Changes to a minibinder against an ArnR1-like winged helix-turn-helix protein

The target was an ArnR1-like winged helix-turn-helix domain-containing protein from Niallia, possibly a single domain of it. Its site combined nonpolar side chains from helices and strands with charged residues and neighbouring loops.

Target sequence: MLSYLTENNATEKFKSIKRRKVAEDMLNSDARITEATLRKCLYRLEPMKFIEIVREEKEYKMFVTPRGIEALQIKLENEGE

Starting binder, 70 residues: SEEMNQKAIRLFNLLSKHAKRIRKRDRETALPYLVIAWILAYTLKQEPKYREKGEEMIKAVGKLMKEVQQ

Structure prediction before any mutation:
Amino acid sequence: MLSYLTENNATEKFKSIKRRKVAEDMLNSDARITEATLRKCLYRLEPMKFIEIVREEKEYKMFVTPRGIEALQIKLENEGE
Amino acid sequence: SEEMNQKAIRLFNLLSKHAKRIRKRDRETALPYLVIAWILAYTLKQEPKYREKGEEMIKAVGKLMKEVQQ
Repeated sequence: MLSYLTENNATEKFKSIKRRKVAEDMLNSDARITEATLRKCLYRLEPMKFIEIVREEKEYKMFVTPRGIEALQIKLENEGE
Repeated sequence: SEEMNQKAIRLFNLLSKHAKRIRKRDRETALPYLVIAWILAYTLKQEPKYREKGEEMIKAVGKLMKEVQQ
């Protein structure tokens, strides 16, 4: 049995980032995205499994999943428009 | 890994292109795609090799987000 180790070693994912930090940066950017707007977008993205949101140490963190990267690439290349 | 970084860059470009294409007809859908692009660029810039490129990508997607919201 090496499935757990194989998944951890063979499956790469991006390091998670703090949702609060992203929200602060988006609000302070030229885009001026509010936290409410970001949350609305995340609610649409999470069910599709393109991102994953996890709670660690009293903080919400998120990352784009490896499967989300591949699925989006295929979707956007095939549908194009 | 470097392979994942290259995939992220390609996806960022696809997301940006797609959001530009639909922003006039479906701004509500375009913005979530740009959020994904932002997160990819932000994650990429955490690596020293990609810090400058990641910052350039964030500026580009921020401009698109501003345009989508107008």

Nothing here was measured; every structure and outcome was predicted. At the start, binder helix 1 lay against target I69, L72 and L76, helix 2 covered target M26, C41, L45 and V64, and helix 3 reached target A31 and I33. Each binder mutant was made from, and compared with, the parent sequence, meaning the best design so far.

The V35I/Q69M mutant underperformed the parent sequence in predicted binding. On helix 2, I35 still met target M26, L38 and C41 but lost L45. On helix 3, M69 stayed against target I33 but lacked the amide that had hydrogen bonded to the target A31 backbone. Either loss could have mattered.

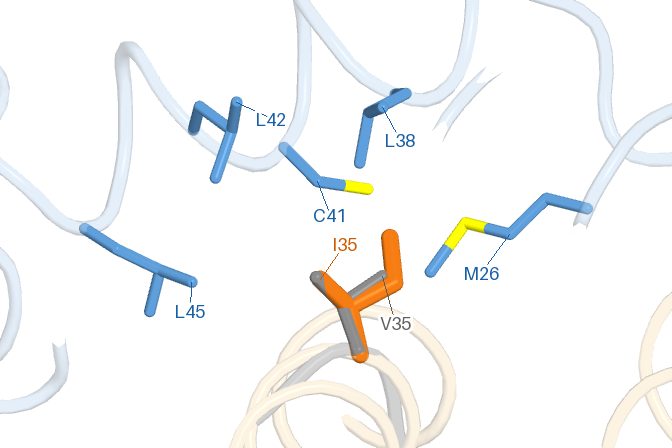
V35I near target M26, L38, C41 and L45, with the old side chain gray, the new one orange and target residues blue. Here and below, any dashes link polar atoms that lie close in one sampled model; the discussion ignores those that don't recur across predictions.

After S1N and E28D, the binder was predicted to hold the target more loosely. Its first residue lost a hydrogen bond to target E12, while D28 on helix 2 kept the backbone hydrogen bond to target R44. The terminal loss was a possible cause, though neither change was isolated.

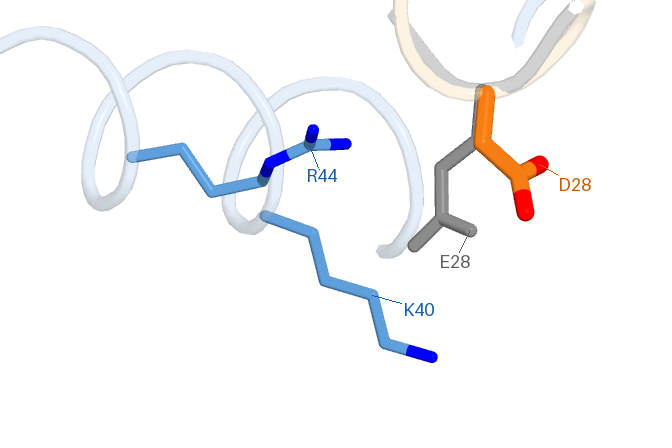
E28D near target K40 and R44.

A8L with P32E appeared to impair modelled binding. L8 on helix 1 added target I69 to its contact with target F14. E32 on helix 2 formed a salt bridge with target R44 but left L45, so the new charge pair may not have repaid the lost packing.

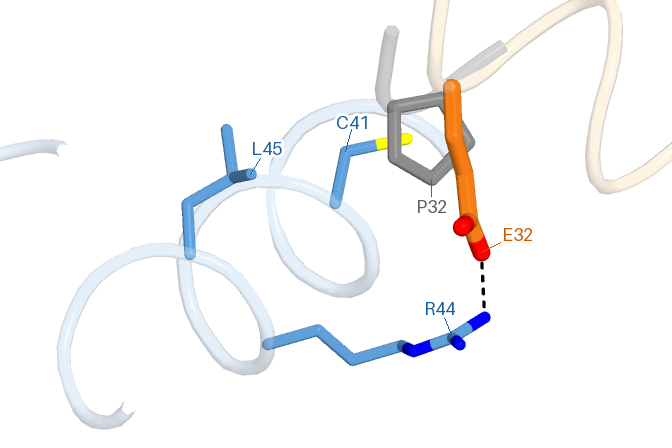
P32E near target C41, R44 and L45.

The L11M/Y42K/G62W mutant fell short of the parent sequence in predicted binding. M11 kept the leucine's partners, K42 paired with target D25, and W62 reached from helix 3 to target D25, M26 and S29. Binder helix 1, however, lost contacts with target E12 and E70, perhaps because the bulky tryptophan shifted the binder.

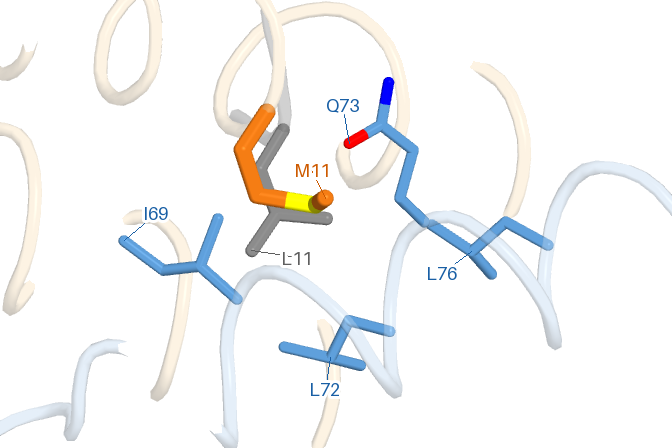
L11M near target I69, L72, Q73 and L76.

After L40W, K66N and Q69F, the computed hold on the target was looser, and the binder could not be placed reliably. L40 had nestled among target F14, V64 and I69, where tryptophan may have been too large. Binder K66 had only grazed the target, while F69 could not reproduce the glutamine's side-chain hydrogen bond.

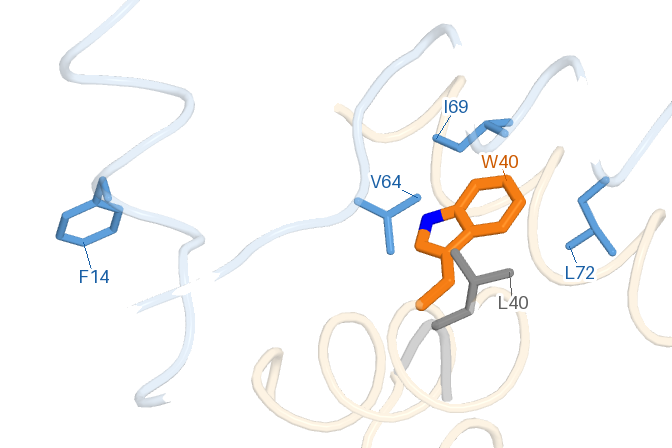
L40W near target F14, V64, I69 and L72.

L14V, P32A and M65R appeared to impair predicted binding severely, leaving no dependable arrangement of the complex. L14 had rested on target Q73, L76 and E77, P32 on target C41, R44 and L45, and M65 on target A31 and I33. Shrinking two side chains and charging the third plausibly weakened packing on all three helices.

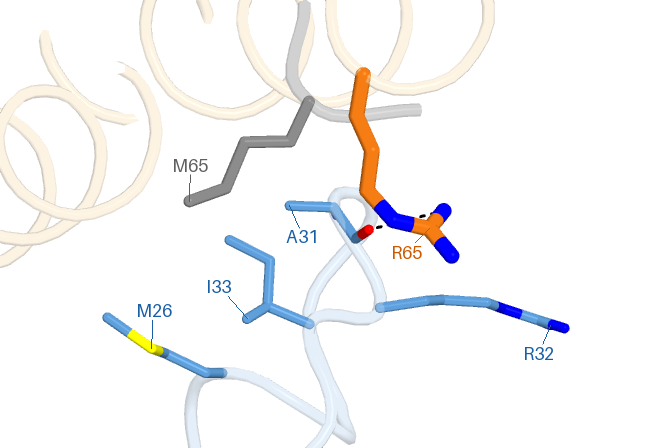
M65R near target M26, A31, R32 and I33.

The R21F/Y42F mutant paralleled the parent sequence in predicted binding and was not kept. F21 on helix 1 gave up target E81, while F42 on helix 2 retained target I17 and added K21 and V22. The effects may have cancelled, or both may have been small.

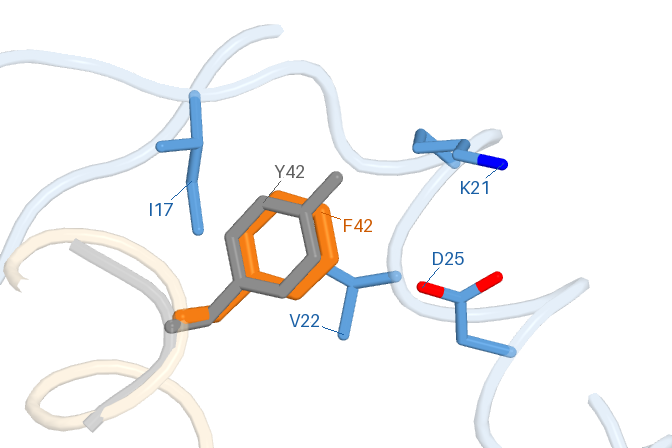
Y42F near target I17, K21, V22 and D25.

After K7N, L11I and R21K, all on helix 1, the binder was expected to hold about as tightly as the parent sequence, which stayed in place. N7 lost the salt bridge to target E70, I11 lost target L72, and K21 lost target E81. These contacts therefore seemed dispensable or replaceable; binder L15, for instance, picked up target L72.

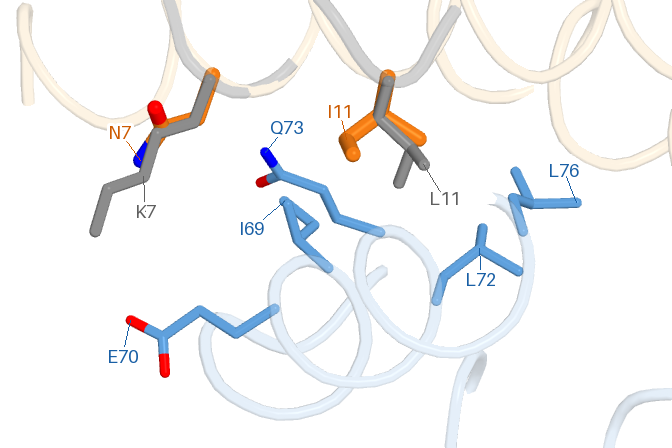
L11I and K7N near target I69, E70, L72 and Q73.

V35L, I36E and K66E appeared to damage computed binding greatly, and no trustworthy complex emerged. V35 had sat among target M26, L38, C41 and L45, and I36 against target L45, F50 and L72, whereas K66 was peripheral. Burying a carboxylate at binder position 36 was the likeliest problem, since it would shed water without finding a countercharge.

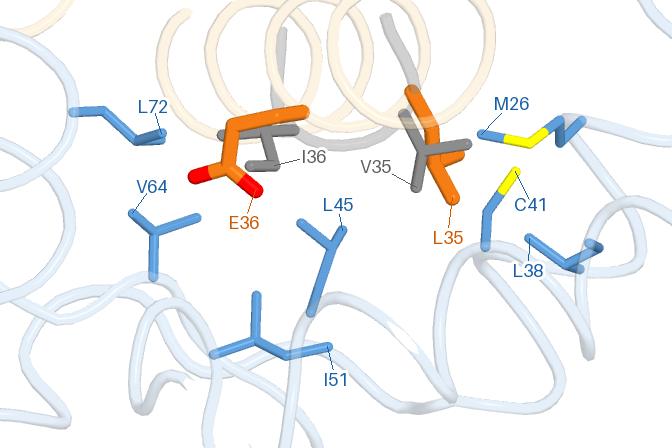
V35L and I36E near target M26, L38, C41, L45, V64 and L72.

The P32D/Y42E/G62A mutant outperformed the parent sequence in predicted binding and replaced it. D32 formed a salt bridge with target R44 while keeping target C41 and L45, a combination the longer glutamate had missed. E42 lay against target I17 and V22, despite the like charge of target D25 nearby, and A62 only brushed the target. The fit of the aspartate offered a reasonable explanation, but the credit belonged to the set.

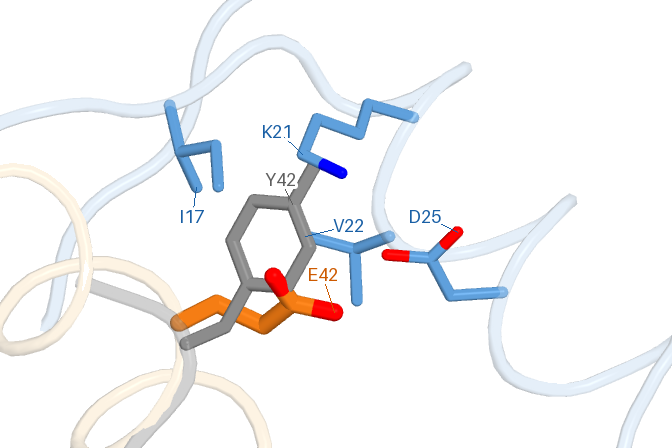
Y42E near target I17, K21, V22 and D25.

After E28D and L64I, the binder was predicted to hold more tightly, and both changes were carried forward. D28 packed against target R44 and paired with its charge, just as E28 did in this parent sequence. I64 on helix 3, like the leucine, had no lasting target contact. Binder R10 gained target Q73, but the contacts explained little. E28D had earlier been part of a weaker mutant, so its companion change or background seemed to matter.

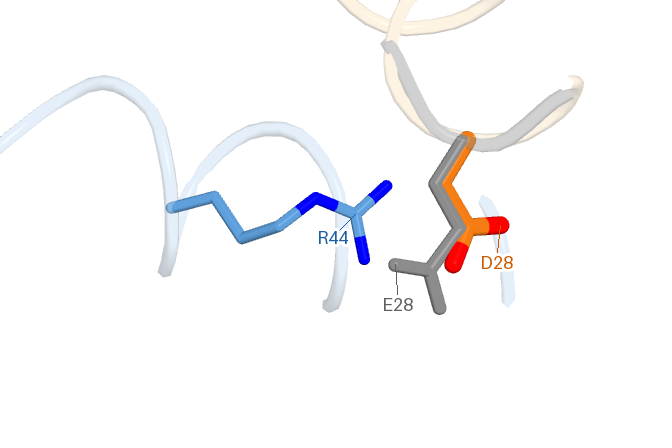
E28D near target R44.

D32R, I39M and Q69L appeared to weaken modelled binding drastically, leaving the binder's placement uncertain. R32 put a positive charge where aspartate had paired with target R44, making repulsion likely. M39 replaced a branched side chain seated on target strand residues M62 and V64, and L69 removed the amide that had bonded to the target backbone at A31 and R32.

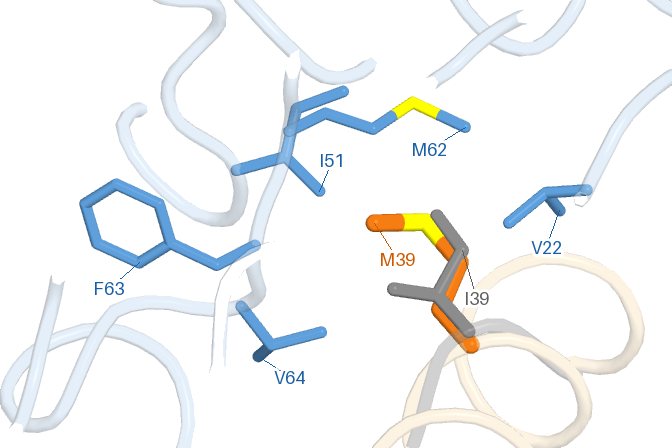
I39M near target V22, I51, M62, F63 and V64.

The N13D/H18Y/E42G mutant underperformed the parent sequence in computed binding. On helix 1, position 13 remained off the interface, and Y18 kept the histidine's contacts while adding a hydrogen bond to the target G80 backbone. G42 lost most of the packing against target I17 and V22. That loss, or glycine's tendency to loosen a helix, may have outweighed the extra bond.

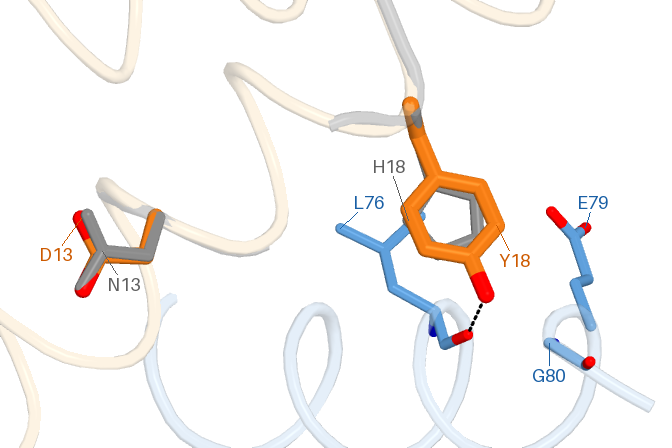
H18Y and N13D, shown with target L76, E79 and G80.

After R10K and W38Y, the predicted hold was far looser. K10 on helix 1 lost the salt bridge to target E77 and scarcely reached Q73. Y38 on helix 2 kept target M26 and gained V22, but gave up D25, S29 and A31. Although both changes were conservative, arginine's reach or tryptophan's broad ring seemed hard to replace.

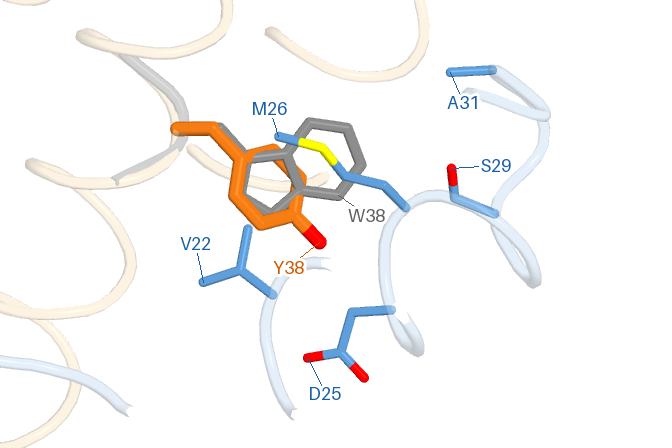
W38Y near target V22, D25, M26, S29 and A31.

S1D with E42Y appeared to impair predicted binding sharply. Position 1 had no stable target contact before or after. The restored Y42 kept target I17 and V22 and hydrogen bonded to target D25, which looked favorable locally, although binder Q46 lost its bond to the target S16 backbone. The contacts did not explain so large a decline.

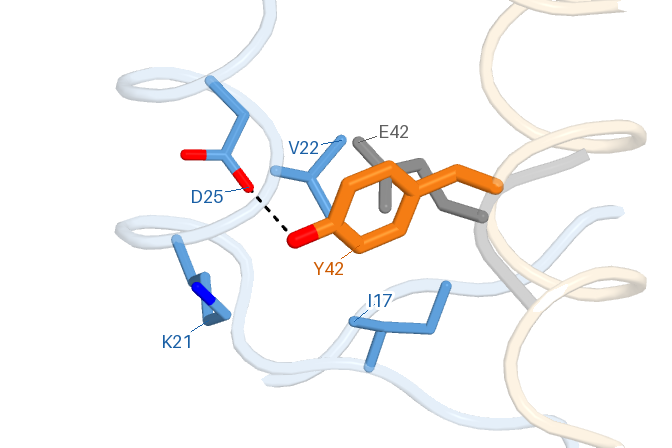
E42Y near target I17, K21, V22 and D25.

The E2D/K53L/V61A mutant surpassed the parent sequence in predicted binding and took its place. Neither position 2, in the opening loop, nor positions 53 and 61, on helix 3, engaged the target steadily before or after. Binder D32 gained packing against target R44, while other contacts dropped away. An indirect effect on the binder's own fold was possible, but unproven.

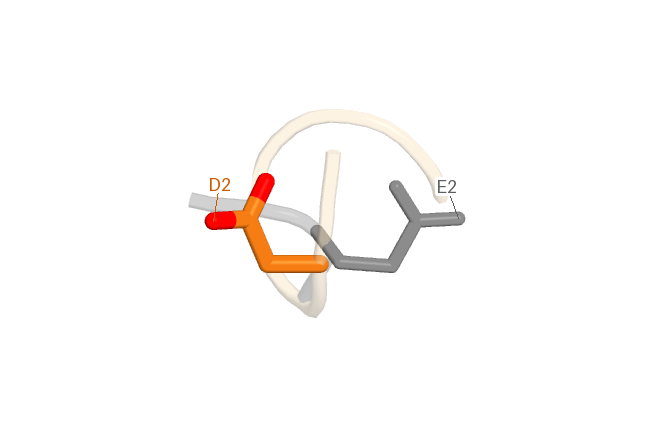
E2D, with no target residue close enough to draw.

After R27K, E52K and E56A, the binder was expected to hold about as tightly as before, and the changes were not kept. These positions on helices 2 and 3 stayed out of the interface, which probably explained why even a charge reversal was tolerated.

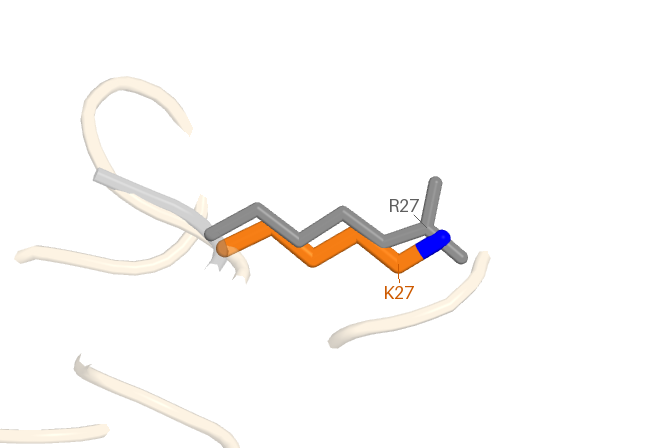
R27K, with no target residue close enough to draw.

L15F with A62L appeared to reduce modelled binding. F15 spread from target L76 onto I69 and L72, and L62 settled against target D30 and A31. Binder L11 and I36 both lost target L72, suggesting that the larger ring displaced neighbours that had already fitted well.

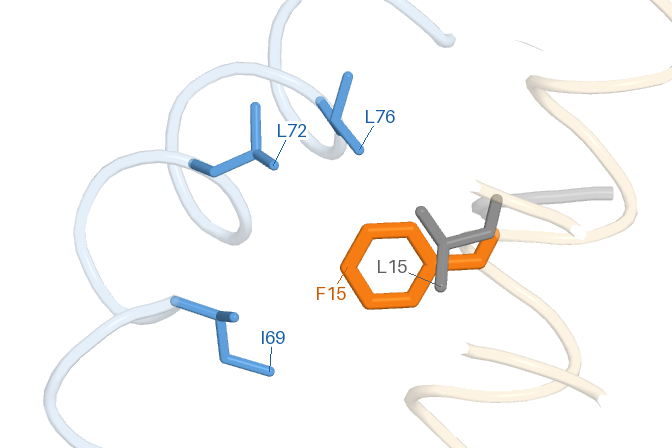
L15F near target I69, L72 and L76.

The Y33Q/W38E/T43Q mutant fell far below the parent sequence in predicted binding, with no reliable docked structure. These helix 2 positions had contacted target L76, the D25/M26 pair, and K15, respectively. Removing two aromatic rings and placing an acid near target D25 probably both contributed.

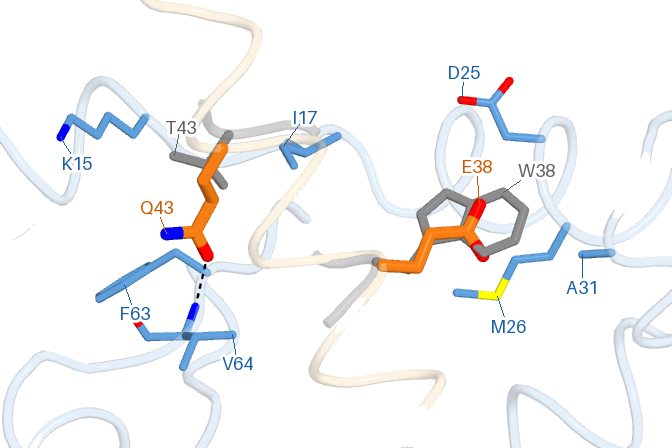
T43Q and W38E near target K15, I17, D25 and M26.

The best design overall was the E2D/K53L/V61A mutant, which also carried P32D, Y42E, G62A, E28D and L64I. Its predicted binding was far better than that of the start, and its interface was modelled with confidence.

Final sequence: SDEMNQKAIRLFNLLSKHAKRIRKRDRDTALDYLVIAWILAETLKQEPKYRELGEEMIKAAAKIMKEVQQ

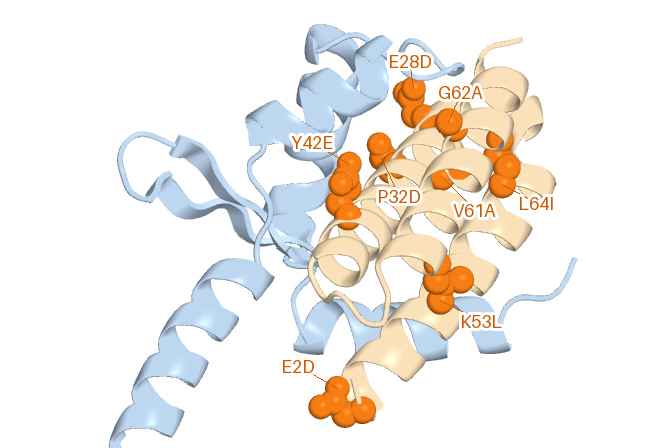
The whole final complex, with the target pale blue, the binder pale orange and side chains that differ from the start as orange spheres.

Because changes always came in groups, preferences at single positions remained inferences. The predictions favored a nonpolar core on binder helix 2, with V35, I36, I39 and L40 covering target L38, C41, L45, F50, M62, V64 and I69, and the broad W38 ring over target D25 and M26. Beside that core they favored short acids at binder positions 28 and 32, paired with target R44. Glutamate was preferred at binder position 42, against target I17, despite the nearby like charge.

On helix 1, the favored design placed aliphatic residues at 11, 14 and 15 along the target helix from I69 to E77, flanked by binder R10 and H18. On helix 3, it kept position 62 small, M65 against target I33, and the Q69 amide bonded to the target backbone. The predictions argued against charge in the nonpolar core, a positive residue at binder position 32, smaller residues at 38, and added bulk at 15, 40 or 62. Extra contacts alone were a poor guide, especially when they came at the expense of existing packing.